# Shaping a minibinder for a putative Bacillaceae protease/amidase

Our target was a putative intracellular protease/amidase from Bacillaceae. Its site was a patch of helices and loops where charged side chains lay alongside hydrophobic ones.

This was the target's sequence: MTKILMIATNVDQLDSDHQTGLWLSDFVEPATEFKEAGFEVIAASLKGGRIPIDPHSYSNELPRVWDGVMEPIHNTPMLSEIDPSEFEGVFLCGGHGAMMDFPNNETIEHVLRHFLTEKKIIASVGHGSAGLIGVTDHNGEAIVRGRTMTGFTDKEEKETGIESLLPFKVEEQLQAEGAGFEAAPPDKDHVEVDQHFITGQNPRSSLSTAQAVIKKIRKPQPQ

And this was the 85-residue starting binder: MKTIPFEEFERVFQRYARDFPELQEYFDSIRRDYYDGDKPQPLTRADLDYIIKRLRYEQRESRGDEETRRVIQELIDELIELRDR

Here is the predicted structure of the unmutated complex.
């Protein structure tokens, strides 16, 4: 059975006045699509435990199909205890919290180096691509260098009105590390596929990003 | 709190899925999610919104197949009508 590792933030506040967390649809939409494709989803976080959910990311009524994929984020294992070799792909979930705990993280780097070396899927949506920042291969080269990708754009971040609370903007930082960043208009469904790197721009793109992962994993000749 | 009986959704969807294996496969996956024992669970407006989003993805992936694209659009239109009544 194909297994997908999904990584979500533990950060619940940007400062004393601004709550944050996982952007809910960045997890539940991909998890739903993976489950329907017959894939197993394991959620993990740097500290383990309950995943905080950004209160702006949900409403009074959510699709019932999402109920079937919520259990993993109620109590996650610590990422440092996960064996990456069990998985066919890794999916970095978005939400502003990820801007705080994903970048320049040695545990995320260790995990991503496995997927890079084994030519397995590395995927992200929105702010989840903050997990690619500061990650190098075994030669010391940024893993995003020369790769076409997307993530939460500078224009989208400006429209949130809270960019001053963030340590950086994803688009700007990925470009600084050598990525060929592609930005579509705000709130547009937009996914980039560059070999095993699969990136979605924003929450509207989360379903399409997951489907691109599924398509990449499914090969017409497996026996 | 408005909901659509699963049987009504099924009747609408199956009218289009019968001759299109990819739509039938998707319907079967929805059916698996909405049955609790012997009784199907009703769909909310949010459920229909997500199903429509997924169908729009399928429609985009059917480029060059005008018949499939048209059938998916007709299904989407009927689901929107069902959602909005």
């Amino acid at each position: 059975m194909t297994k997908i590792l999904m990584i979500a933030t533990n950060v619940d506040q940007l400062d004393s006045d601004h709550q944050t967390g996982l952007w809910l649809s960045d997890f539940v939409e991909p998890a739903t699509e993976f489950k329907e494709a017959g894939f197993e989803v394991i959620a993990a976080s740097l500290k383990g435990g309950r995943i905080p959910i950004d209160p702006h990311s949900y409403s009074n009524e959510l699709p019932r199909v999402w109920d079937g994929v919520m259990e993993p984020i109620h109590n996650t294992p610590m990422l440092s205890e996960i064996d990456p070799s069990e998985f066919e792909g890794v999916f970095l979930c978005g939400g502003h919290g990820a801007m705080m705990d994903f970048p320049n993280n040695e545990t995320i780097e260790h995990v991503l180096r496995h997927f890079l070396t084994e030519k397995k899927i590395i995927a992200s949506v929105g702010h989840g691509s903050a997990g690619l920042i500061g990650v190098t291969d075994h030669n010391g080269e940024a893993i995003v260098r020369g790769r076409t990708m997307t993530g939460f754009t500078d224009k989208e971040e400006k429209e949130t009105g809270i960019e001053s609370l963030l340590p950086f903007k994803v688009e700007e930082q990925l470009q600084a590390e050598g990525a060929g960043f592609e930005a579509a208009p705000p709130d547009k469904d937009h996914v980039e596929v560059d070999q095993h790197f699969i990136t979605g721009q924003n929450p509207r793109s989360s379903l399409s990003t997951a489907q691109a992962v599924i398509k990449k994993i499914r090969k017409p000749q497996p026996q | 709190m408005k909901t659509i009986p699963f049987e009504e959704f099924e009747r609408v969807f199956q009218r289009y899925a019968r001759d299109f294996p990819e739509l039938q496969e998707y319907f079967d996956s929805i059916r698996r999610d909405y049955y609790d024992g012997d009784k199907p669970q009703p769909l909310t407006r949010a459920d229909l919104d997500y199903i429509i989003k997924r169908l729009r993805y399928e429609q985009r992936e059917s480029r060059g197949d005008e018949e499939t694209r048209r059938v998916i659009q007709e299904l989407i239109d009927e689901l929107i009508e069902l959602r909005d009544r």

The binder's third helix ran from the target's E61 to W66 stretch, past E29 and E33, toward L207 and K215, while its second helix lay near target E36. All the structures and effects we will discuss came from computer models, with no experimental test. Each variant was made from the best design so far, which we will call the parent.

## 1. D to H at position 47, R to F at position 60

We began in the third helix. Binder D47 lay against target P63 and R64, hydrogen-bonding to the R64 backbone, while binder R60 formed a salt bridge with target D189 and a hydrogen bond with S208.

Together, the mutations were predicted to impair binding severely and were dropped. The binder could not be placed reliably, so neither mutation could be singled out.

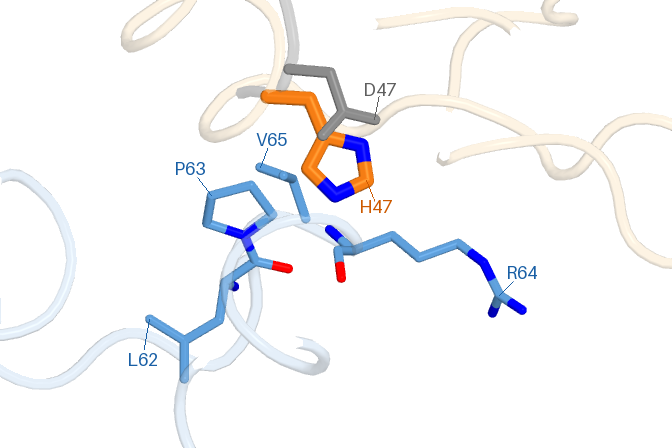
D (gray) to H (orange) at position 47, with target L62, P63, R64 and V65 in blue. In every panel, a dashed line is a polar contact in that particular model; a bond that most other predictions lack is treated as absent in the text.

## 2. E to F at position 61

Further along, binder E61 formed a salt bridge with target K215. Phenylalanine was predicted to impair binding, so the parent stayed. The ring only grazed target S208, probably too little to repay the lost charge pair.

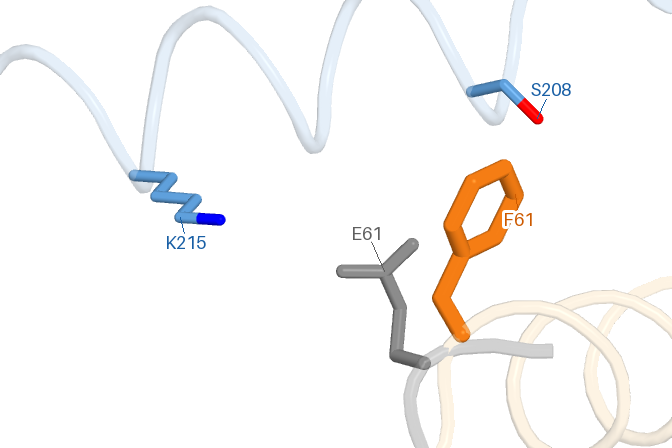
E to F at position 61, near target S208 and K215.

## 3. Y to E at position 50

Binder Y50 nestled among target E29, T32, P63, V65, W66 and L207, and hydrogen-bonded to E33. The prediction for glutamate was greatly impaired binding, and tyrosine remained. No trustworthy pose emerged, but a negative charge plausibly suited neither the hydrophobic neighbors nor the acidic ones.

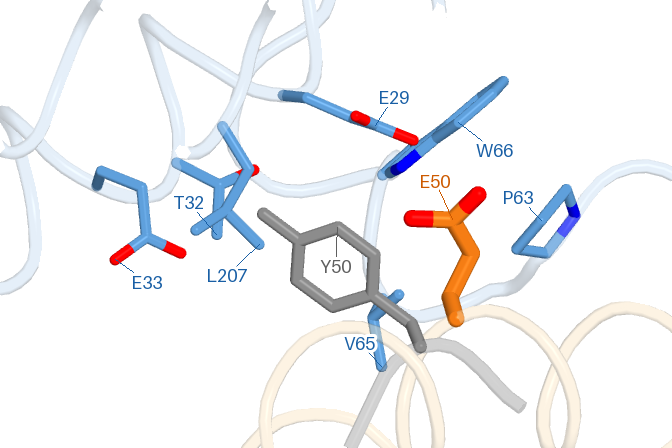
Y to E at position 50, with target E29, E33, V65 and W66.

## 4. D to I at position 47

Here binder D47, the partner of the target's R64 backbone, changed alone. Binding was predicted to be impaired, and the variant was set aside. Isoleucine touched target P63, V65 and W66, but its side chain could not hydrogen-bond, and binder Y34 lost contact with target R64. Hydrophobic packing apparently could not replace the polar link.

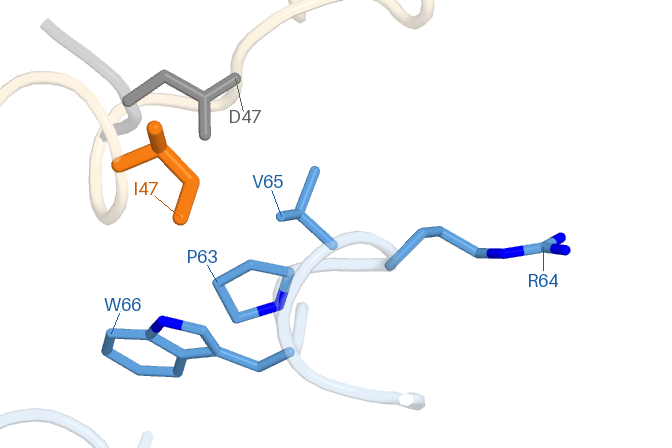
D to I at position 47, beside target P63 through W66.

## 5. Y to F at position 57

Binder Y57 rested on target L207, S208 and Q211. Removing its hydroxyl left predicted binding about the same, and the parent was kept. Phenylalanine touched the same residues, suggesting that the ring supplied the packing.

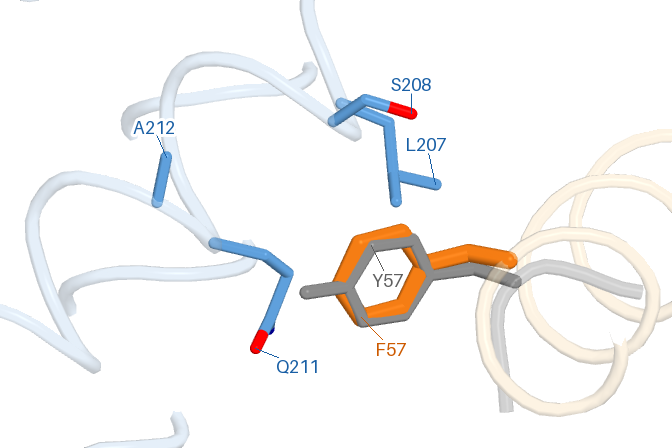
Y to F at position 57, with target L207, S208 and Q211.

## 6. K to E at position 53

Binder K53 made a salt bridge with target E29 and leaned on L207. Reversing its charge was predicted to impair binding, so lysine stayed. Glutamate still reached target L207 but sat close to E29, likely turning attraction into repulsion.

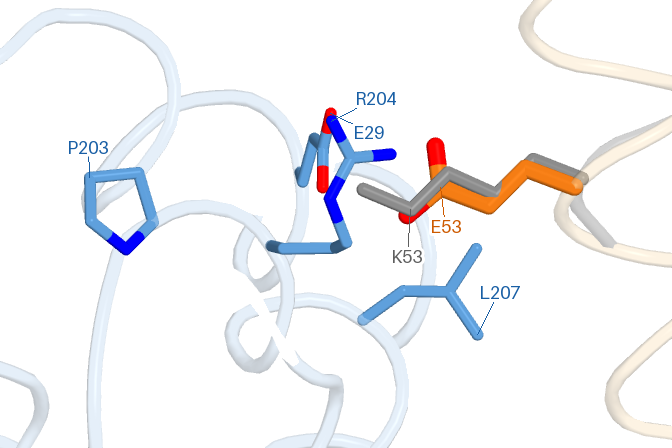
K to E at position 53, near target E29, R204 and L207.

## 7. S to R at position 29, V to A at position 71

In the second helix, binder S29 hydrogen-bonded to target E36. Binder V71, in the fourth, had no lasting target contact.

This pair was predicted to improve binding, and the variant became the parent. Arginine formed a salt bridge with target E36, while alanine made no steady contact. The charge pair offered a likely explanation, although neither mutation was tried alone.

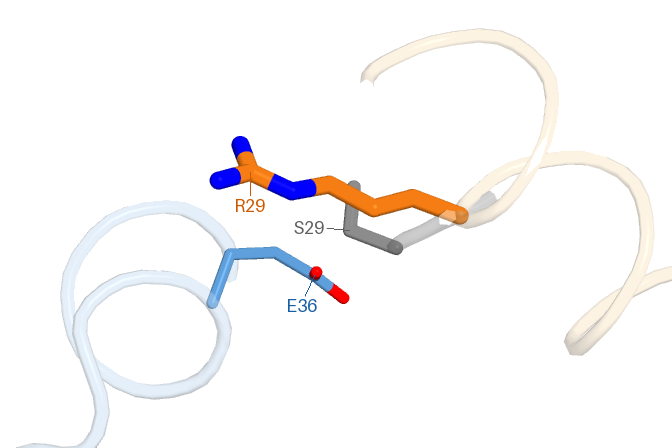
S to R at position 29, beside target E36.

## 8. R to A at position 60

What about binder R60, with its bonds to target D189 and S208? With alanine, predicted binding was essentially unchanged, and the parent stood. Both bonds vanished, while binder Y57 gained a hydrogen bond to target K215. Perhaps that compensated, or perhaps the arginine had contributed little.

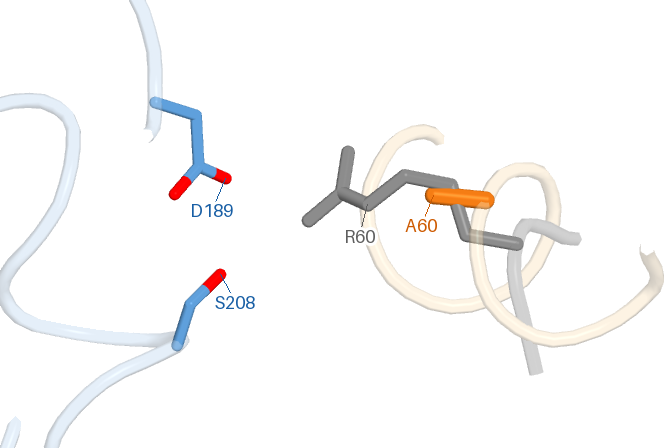
R to A at position 60, with target D189 and S208.

## 9. Y to N at position 50

In this parent, binder Y50 contacted target E29, P63, V65, W66 and L207 and hydrogen-bonded to E33. Asparagine was predicted to impair binding sharply and was discarded. The model found no dependable placement. Since asparagine carried no charge, losing the large ring seemed damaging in itself.

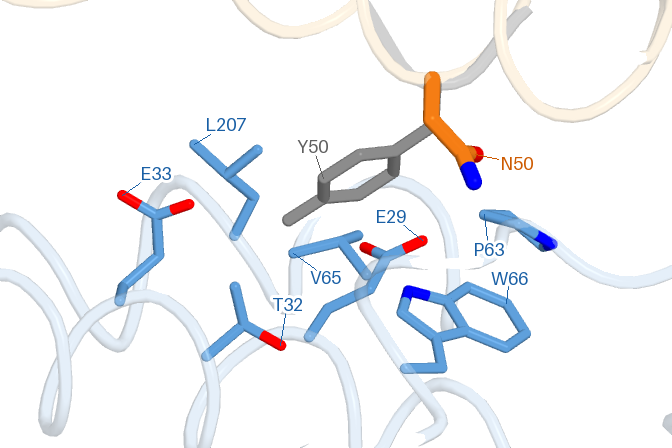
Y to N at position 50, overlaid on the parent's pose, with target P63, V65, W66 and L207.

## 10. D to S at position 47, E to G at position 61

Binder D47 held the target's R64 backbone, and binder E61 paired with target K215. Replacing both was predicted to impair binding, so both acids remained. Serine only brushed target P63 and R64, and glycine made no stable contact. Either loss could have mattered, and new bonds from binder Y34 and D36 to target R64 apparently did not compensate.

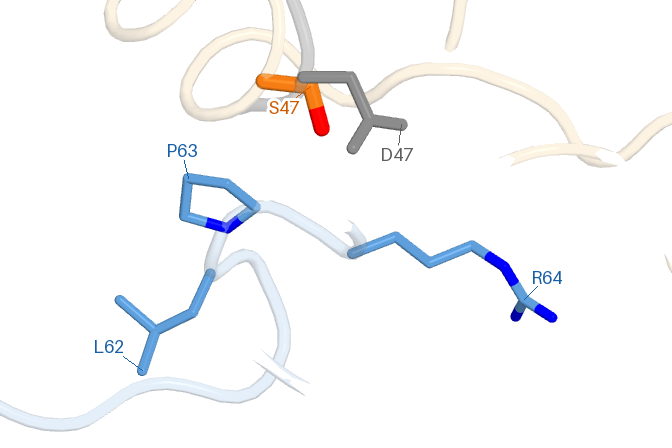
D to S at position 47, near target L62, P63 and R64.

## 11. Y to A at position 50, R to H at position 60

Binder Y50 covered the patch around target W66, while binder R60 reached target D189 and S208. The model predicted heavily impaired binding, and the parent was retained. There was no reliable pose to inspect. Earlier variants pointed toward the missing tyrosine, though histidine was never tested separately.

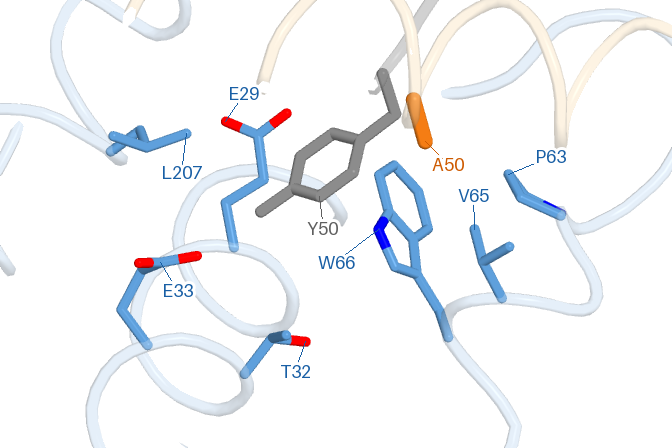
Y to A at position 50, with target P63, V65, W66 and L207.

## 12. R to I at position 32, A to G at position 46

Binder R32 scarcely reached target E36, whereas binder A46 fitted against target E61, L62 and P63. These mutations were predicted to impair binding and were left behind.

Isoleucine made no persistent contact, and glycine traded alanine's packing for a backbone hydrogen bond with target E61. Binder R29 also lost its salt bridge to target E36. Those losses, or glycine loosening the helix, might have been responsible.

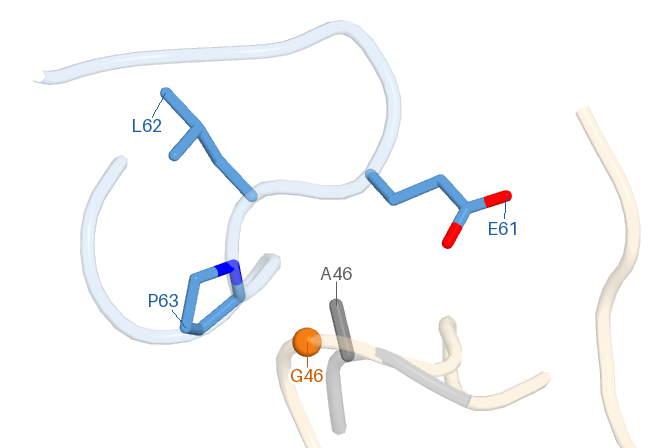
A to G at position 46, beside target E61, L62 and P63.

## 13. E to D at position 61

This mutation shortened binder E61, the partner of target K215. It made little difference to predicted binding and was not carried forward. Aspartate kept the salt bridge, suggesting that charge mattered more than length here.

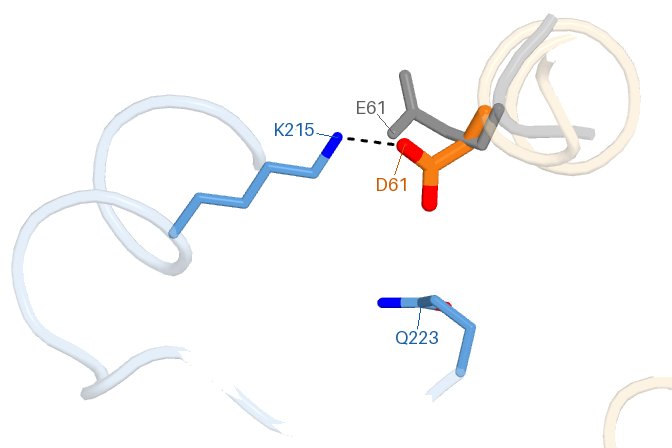
E to D at position 61, with target K215 and Q223.

## 14. D to E at position 33

Binder D33 sat near the similarly charged target E36, and its backbone hydrogen-bonded to target R64. Lengthening it was predicted to improve binding, giving us a new parent.

The glutamate lost that bond but settled against target V65, and binder R29 gained a salt bridge with target E33. The extra reach probably eased repulsion from target E36. Meanwhile, binder Y50 lost its hydrogen bond to target E33, which suggested that this bond was dispensable.

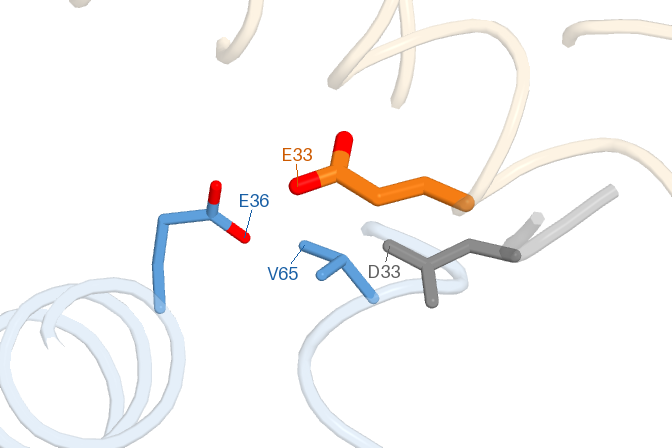
D to E at position 33, near target E36 and V65.

## 15. D to S at position 36

Binder D36, in a loop, made only glancing contact with target R64. Predicted binding held roughly steady with serine, and the parent stayed. Serine found no regular partner, consistent with a peripheral position.

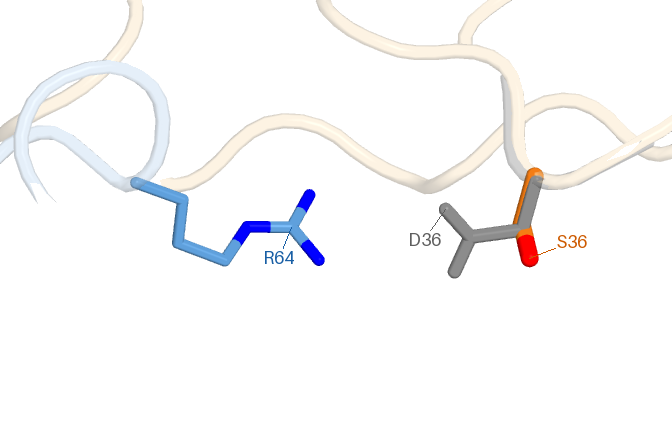
D to S at position 36, beside target R64.

## What the predictions favored

The best design was variant 14, carrying S to R at position 29, D to E at position 33 and V to A at position 71. Together, these were predicted to improve binding greatly over the start, with a confidently modelled interface.

This was its sequence: MKTIPFEEFERVFQRYARDFPELQEYFDRIRREYYDGDKPQPLTRADLDYIIKRLRYEQRESRGDEETRRAIQELIDELIELRDR

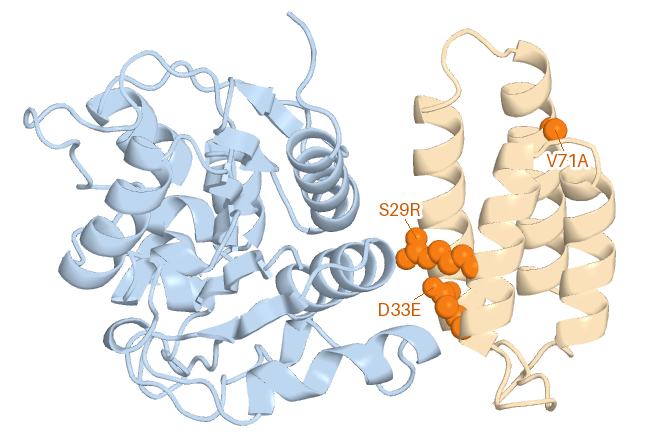
The final complex, with the target pale blue, the binder pale orange and side chains differing from the start as orange spheres.

So what did this target want? Above all, the predictions favored the large ring of binder Y50 against target P63, V65 and W66. Along the same helix, they favored aspartate at 47 for the target's R64 backbone, lysine at 53 for target E29, and either acid at 61 for target K215. Tyrosine and phenylalanine both served at 57, and position 60 tolerated alanine.

On the binder's second helix, they preferred glutamate to aspartate at 33. Arginine at 29, facing target E33 and E36, also looked useful, as did alanine at 46 in the third helix, though both inferences rested on paired mutations.

The predictions argued against smaller side chains at binder position 50, negative charge at 53, and trading the polar links at 47 and 61 for hydrophobic bulk.